User: The target is the HARP domain of human SWI/SNF-related matrix-associated actin-dependent regulator of chromatin subfamily A-like protein 1.

Target sequence: SLSFVKGRCMLISRAYFEADISYSQDLIALFKQMDSRRYDVKTRKWSFLLEEHSKLIAKVRCLPQVQLDPLP

Starting antibody Fv, numbered sequentially along each chain: VH: QVQLVQSGAEVKKPGASVKVSCKASGYTFTGYSIHWVRQAPGQGLEWVGWIYPGDGDTFYAQKFRGRVTMTRDTSISTAYMELSRLRSDDTAVYYCARERADEGDLSFDYWGRGTLVTVSS VL: QAVLTQPPSVSGAPGQRVTISCTGSSSNIGVGADVHWYQQLPGTAPKLLIYGDNKRPSGVPDRFSGSKSGTSASLAITGLQAEDEADYYCQSFDYRLDVFVFGGGTQLTVL

In silico complex, binder last:
Amino acid sequence: SLSFVKGRCMLISRAYFEADISYSQDLIALFKQMDSRRYDVKTRKWSFLLEEHSKLIAKVRCLPQVQLDPLP
Amino acid sequence: QVQLVQSGAEVKKPGASVKVSCKASGYTFTGYSIHWVRQAPGQGLEWVGWIYPGDGDTFYAQKFRGRVTMTRDTSISTAYMELSRLRSDDTAVYYCARERADEGDLSFDYWGRGTLVTVSS
Amino acid sequence: QAVLTQPPSVSGAPGQRVTISCTGSSSNIGVGADVHWYQQLPGTAPKLLIYGDNKRPSGVPDRFSGSKSGTSASLAITGLQAEDEADYYCQSFDYRLDVFVFGGGTQLTVL
């Protein structure tokens, strides 16, 4: 596929961040590997403990055609 | 203990509306989504939609959009599902079920006993 | 048509092992969505039997087990007993459509 999927991370509290993305099978499969992952069906956003941020970003950078912008 | 107590059976004519209630007890009502799932006689389970009682937000399966309305009354810990313009193929047992919140796995851990809605001319 | 595909029926003799399959697609089971199983005894509401692919709620005996691989999940019942005669449903979530999806159900007959 030539499609490119983009998303971004945003703090939601002192302990948690959110990832907001379009559907991507590879990225969602990665999210499901993270211990603290939660999916909010209302907002369609994923959340994680801040301690997992670096690990998630490192794993996402290994995915072709996917870009998840880290926390600023 | 968690309980979901549903209203009694209803008999309706085609074109009418029905409103089924689901009274929750034994947990914090506003913290868990309530799903509605129906089962026609001899058939499988069919997901209708959900309501989050904390803010009243809803989401409906495509098949029911325009005919279903889900509401709640937090003062009596009760969720409602109203289905309008009833047809004979809406005859089913309608269940309410609570979505598990603590692991975010999107399963239904407690179910009401069901409300039979019969639509006949 | 149910979104998840289950065999309409399975059967086994007391003491035997049976399995019930549940097949989805790349946007639900295939992307790693959890699979849950419900037992529906005749005339009763569904009851959560397995959640999170392979976890048992309190009170569910360990002869019920679940697994998931690729786009499919499986419920295994060992030491089959007469009271296991029921309908079994798998359920998951489709992340592309943001909808909750059920299998069509499997009628288990104990011979």

Model: All structures and binding effects here are predictions rather than measurements, and they may be mistaken.

User: Does light Y95→W + light D98→Q lose or gain affinity relative to the start?

Model: It is predicted to lose a great deal. In CDR-L3, light Y95 nestles among target Y23, I28, Y39 and W46, while light D98 hydrogen-bonds to target Y39 and forms a salt bridge with target R44. The candidate has no reliable pose. Tryptophan may be too bulky, and glutamine lacks the bridging charge, but their effects cannot be separated.

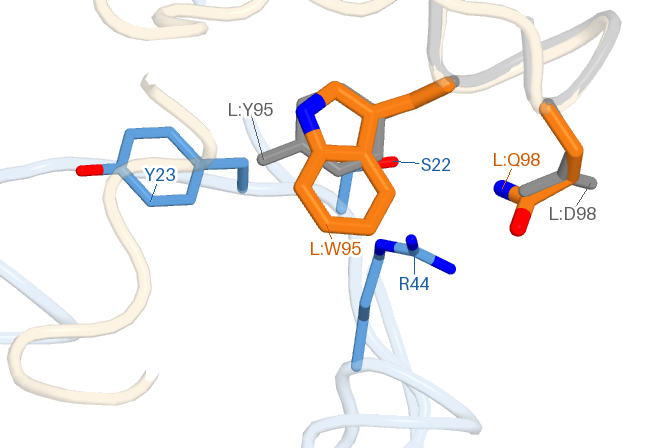
Light Y95→W + light D98→Q near target S22, Y23 and R44, with the old binder overlaid on the new pose, old side chains gray, new ones orange and target residues blue. Here and below, any dashes link polar atoms that lie close in one sampled model; the text goes by what most predictions agree on, which may be fewer bonds.

User: Does heavy S33→F + light A33→G + light R96→S weaken or strengthen the grip?

Model: It weakens the predicted grip. Originally, heavy S33 makes no lasting contact, light A33 grazes target K32, and light R96 rests against target Y23. The candidate's placement is too uncertain to show which edit is responsible.

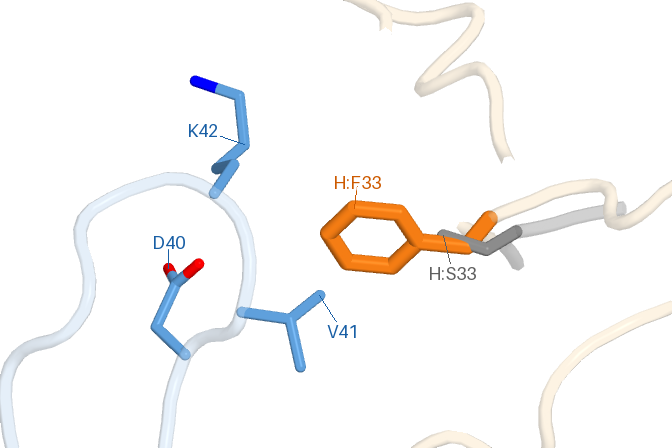
Heavy S33→F near target D40, V41 and K42.

User: Is heavy S33→H + light R96→S expected to keep, gain or lose binding?

Model: It is expected to keep about the same binding, so the start stays. In a different pose, heavy H33 in CDR-H1 lies against target K42 and R44, hydrogen-bonding to the former's backbone and to the latter. Light S96 gives up the contact with target Y23, so gains and losses may cancel.

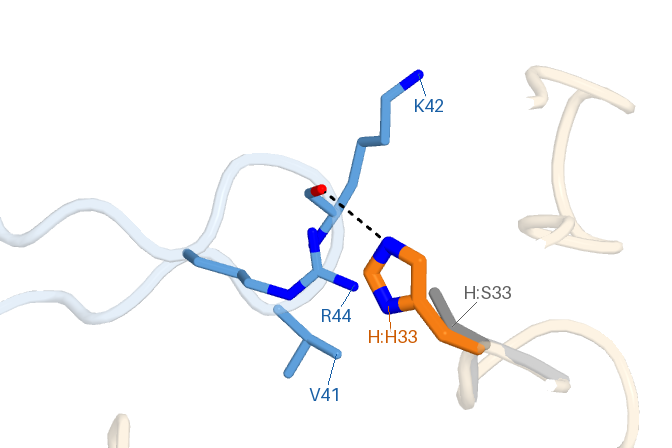
Heavy S33→H near target V41, K42 and R44, with the old binder overlaid on the new pose.

User: Does heavy Y52→W + light Y95→F give better affinity than the best design so far?

Model: No, predicted affinity is poorer. Heavy Y52 in CDR-H2 lies against target K42, where a larger ring may fit badly. Light F95 keeps a ring but drops the hydroxyl. Without a dependable pose, neither edit can be singled out.

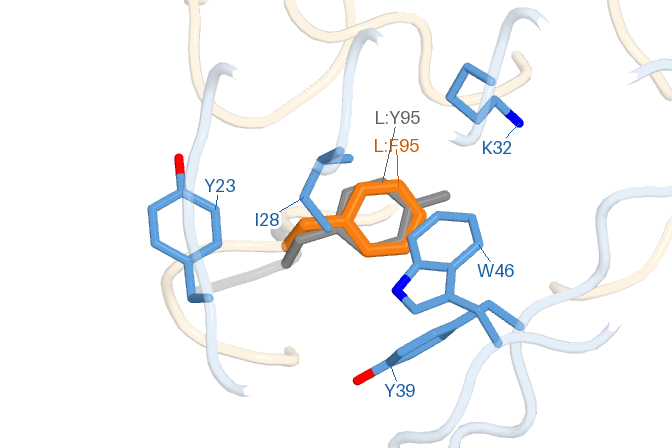
Light Y95→F near target Y23, I28, K32, Y39 and W46.

User: Is heavy D57→E + light G32→Y expected to enhance or reduce affinity?

Model: It is expected to reduce it. Heavy D57 forms a salt bridge with target K42, and light G32 just brushes target K32. Glutamate keeps the charge but reaches farther, and tyrosine adds bulk beside the target's helix. Either might disturb the fit, though the new contacts are unresolved.

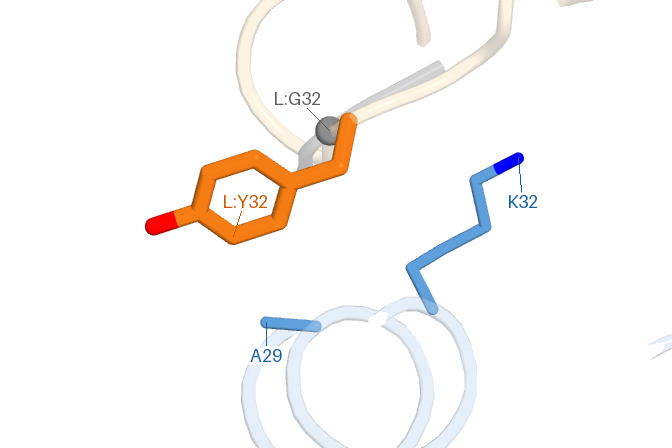
Light G32→Y near target A29 and K32.

User: Is heavy Y52→W + light A33→Y bad news for binding?

Model: Yes, the prediction is very bad news, and the start remains the best design so far. The edits enlarge side chains beside target K42 and K32, respectively. Crowding is plausible, but no trustworthy pose confirms it.

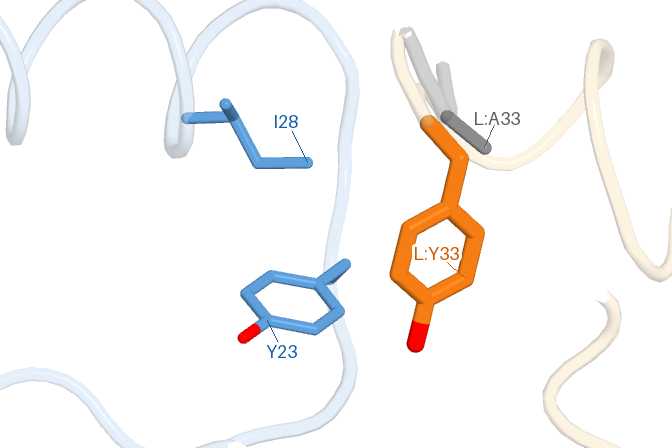
Light A33→Y near target Y23 and I28, with the old binder overlaid on the new pose.

User: Does heavy S33→F + heavy L106→H lose or gain affinity?

Model: It gains predicted affinity, and both edits carry forward. Unlike serine, heavy F33 settles against target V41 and K42. In CDR-H3, heavy L106 presses against target V41, whereas histidine only skims target Y39 and V41. The phenyl ring plausibly helps by covering valine and lysine's hydrocarbon stem, but neither edit is tested alone.

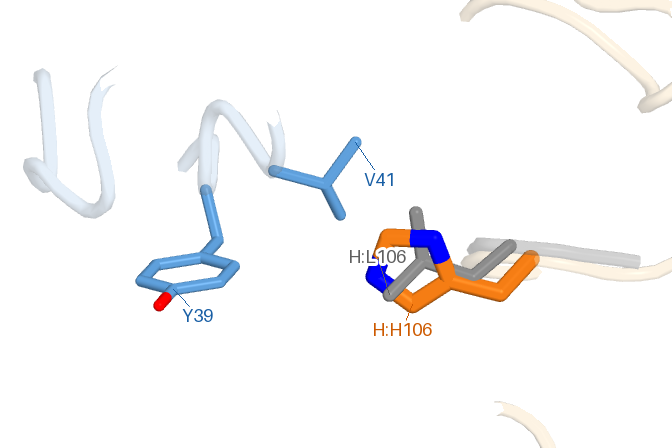
Heavy L106→H near target Y39 and V41.

User: Does heavy A101→D + light A33→G + light F93→Y loosen or tighten the grip?

Model: It tightens the modelled grip slightly, and all three edits are kept. Heavy D101 gains a backbone hydrogen bond with target R38, where alanine has no lasting contact. Light G33 still grazes target K32, and light Y93 retains the ring's contacts with target Y39 and V41. The new bond may contribute, though its share is unknown.

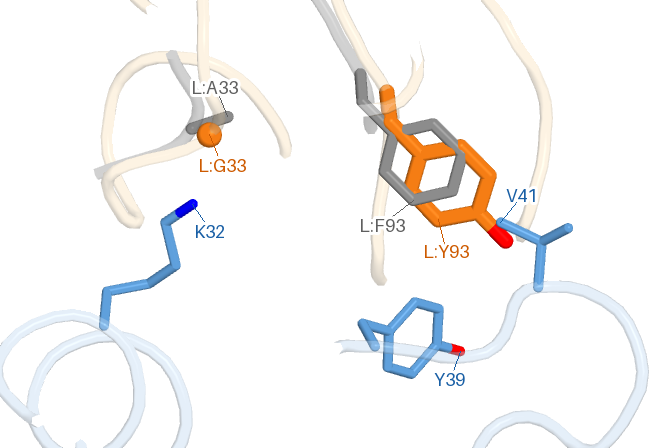
Light F93→Y + light A33→G near target K32, Y39 and V41.

User: Should heavy G104→Y + light Y95→S keep, gain or lose binding?

Model: It is expected to lose heavily. Serine removes the ring seated among target Y23, I28, Y39 and W46, a likely cost. Heavy G104 only brushes target R38, but replacing flexible glycine could also reshape CDR-H3. The candidate cannot be placed reliably.

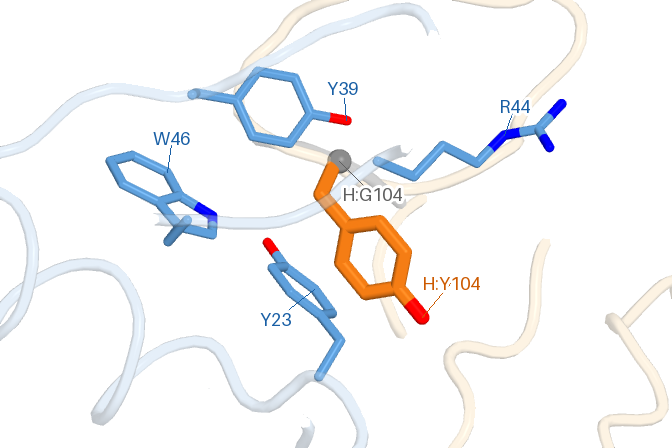
Heavy G104→Y near target Y23, Y39, R44 and W46, with the old binder overlaid on the new pose.

User: Does heavy Y52→A + heavy G54→E give better affinity than the best design so far?

Model: Yes, predicted affinity is better, and both edits stay. Heavy A52 has less contact with target K42 than tyrosine does, and heavy position 54 makes no steady contact before or after, so local contacts do not explain the gain. Elsewhere, light S26 gains a hydrogen bond to target Q25, perhaps because the binder settles a little differently.

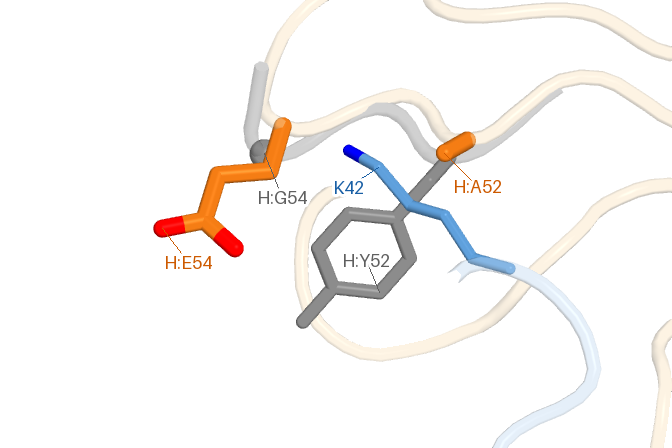
Heavy Y52→A + heavy G54→E near target K42.

User: Is heavy F33→Y + heavy A52→Y likely to enhance or reduce affinity?

Model: It is predicted to reduce it. Heavy Y33 keeps the contacts with target V41 and K42 and adds a hydrogen bond to target D40, while heavy Y52, like alanine, only grazes target K42. However, heavy H106, which now rests against target V41 in the best design so far, loses that packing. The added bond may not repay the loss.

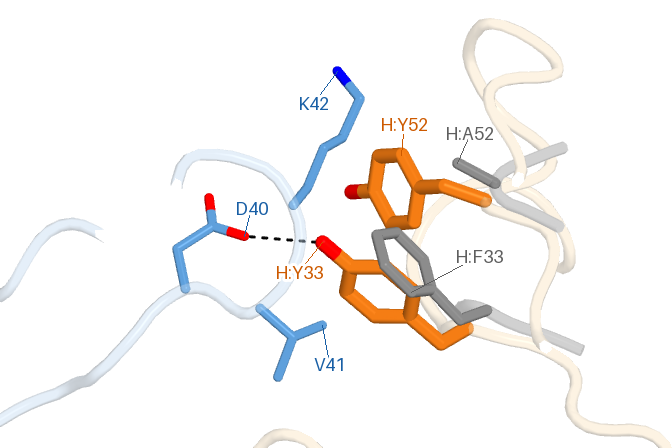
Heavy F33→Y + heavy A52→Y near target D40, V41 and K42.

User: Is heavy F33→I + light Y95→F bad news for binding?

Model: It is predicted to be neither good nor bad, and is not kept. Heavy I33 hardly reaches target V41 and leaves target K42, while light F95 preserves tyrosine's packing. Heavy A52 closes against target K42 and light G32 gains a backbone hydrogen bond with target K32, but light D98 loses its hydrogen bond to target Y39. These shifts appear to balance.

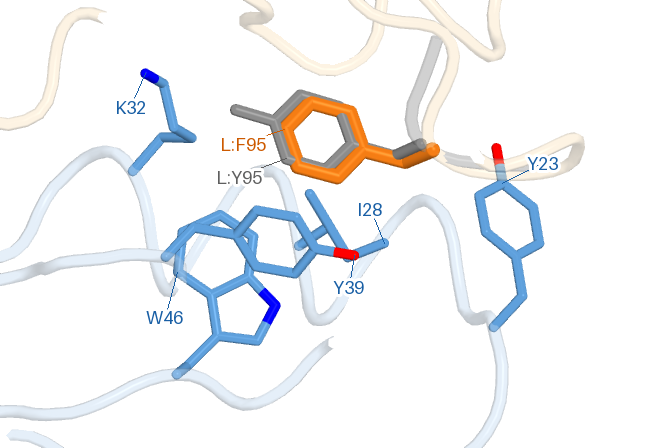
Light Y95→F near target Y23, I28, K32, Y39 and W46.

User: Does heavy A52→Y + heavy E54→G + heavy H106→F lose or gain affinity?

Model: The computed loss is large. This candidate undoes the favorable CDR-H2 pair and replaces the histidine against target V41 with a larger, nonpolar ring. The reversal probably costs something, but with no credible pose, phenylalanine's part is unclear.

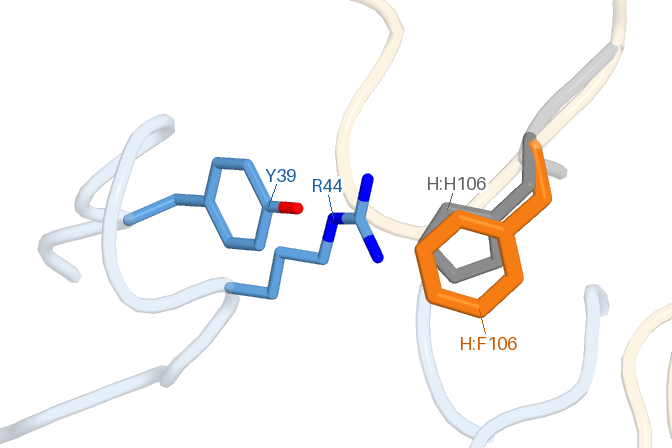
Heavy H106→F near target Y39 and R44, with the old binder overlaid on the new pose.

User: Does heavy F33→I + light S26→L weaken or strengthen the grip?

Model: It probably weakens the predicted grip, so it is set aside. Heavy I33 again loses most of the ring's contact as heavy A52 closes against target K42. Light L26 lies against target Q25, but its side chain cannot make serine's hydrogen bond, and light V31 loses its packing with target A29. Those losses may outweigh the new contacts.

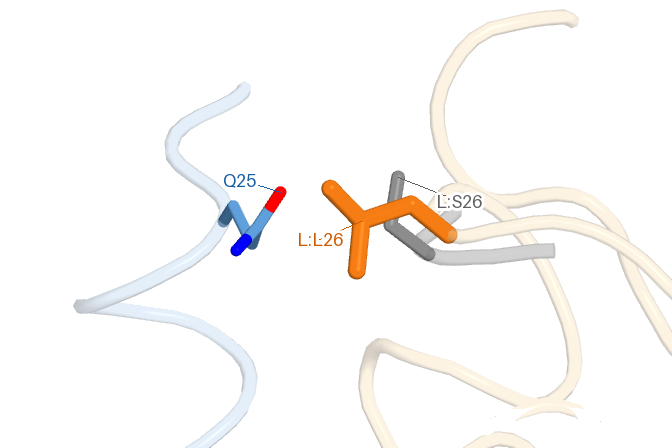
Light S26→L near target Q25.

User: Is heavy D102→Y + light G33→V + light F100→M expected to keep, gain or lose binding?

Model: It is expected to lose a great deal. Heavy D102 and light G33 lightly touch target R38 and K32, respectively, and light F100 sits against target V41. Lost charge, added bulk or the missing light-chain ring could each matter, but the new pose is too uncertain to tell.

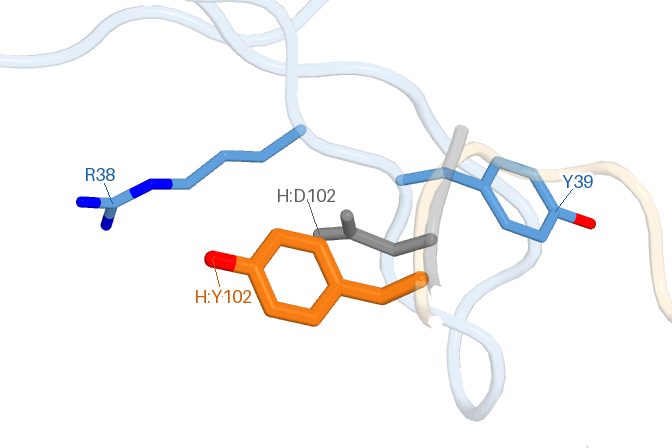
Heavy D102→Y near target R38 and Y39, with the old binder overlaid on the new pose.

User: Which design is best overall?

Model: It carries heavy S33→F + Y52→A + G54→E + A101→D + L106→H and light A33→G + F93→Y. It is predicted to bind far better than the start, with moderate confidence in its interface.

Final sequence: VH: QVQLVQSGAEVKKPGASVKVSCKASGYTFTGYFIHWVRQAPGQGLEWVGWIAPEDGDTFYAQKFRGRVTMTRDTSISTAYMELSRLRSDDTAVYYCARERDDEGDHSFDYWGRGTLVTVSS VL: QAVLTQPPSVSGAPGQRVTISCTGSSSNIGVGGDVHWYQQLPGTAPKLLIYGDNKRPSGVPDRFSGSKSGTSASLAITGLQAEDEADYYCQSYDYRLDVFVFGGGTQLTVL

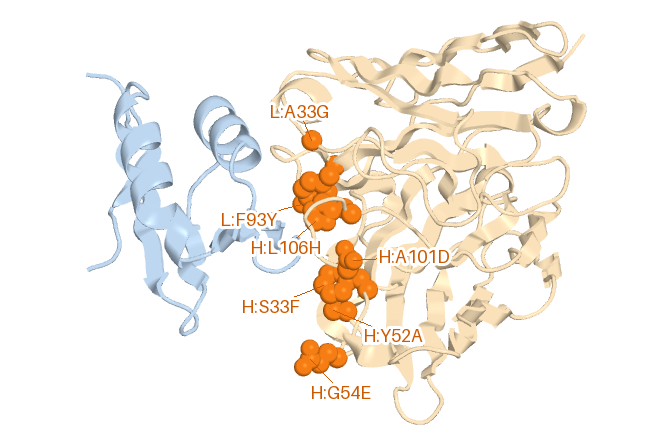
The whole final complex, with the target pale blue, the binder pale orange and side chains that differ from the start as orange spheres.

User: What does this target want from a binder?

Model: The predictions favor rings around the target's V41 and K42 loop, supplied by heavy F33, W50 and H106 and light Y93 and F100. They also favor a ring at light 95 against target Y23, I28, Y39 and W46. Phenylalanine can preserve tyrosine's packing there, while the candidates containing tryptophan or serine fare far worse.

Acidic side chains meet the target's positive charges: heavy D55 pairs with target K42, light D34 with target K32, and light D98 with target R44. Along the target's helix, light S26 offers a hydrogen bond to target Q25, and light V31 supplies nonpolar packing.

The predictions favor small heavy A52 together with heavy E54. They lean against extra bulk at light 32 and 33 or heavy 52, 102 and 104, and against removing the charge at light 98. Every candidate combines edits, so these preferences at single positions remain inferences.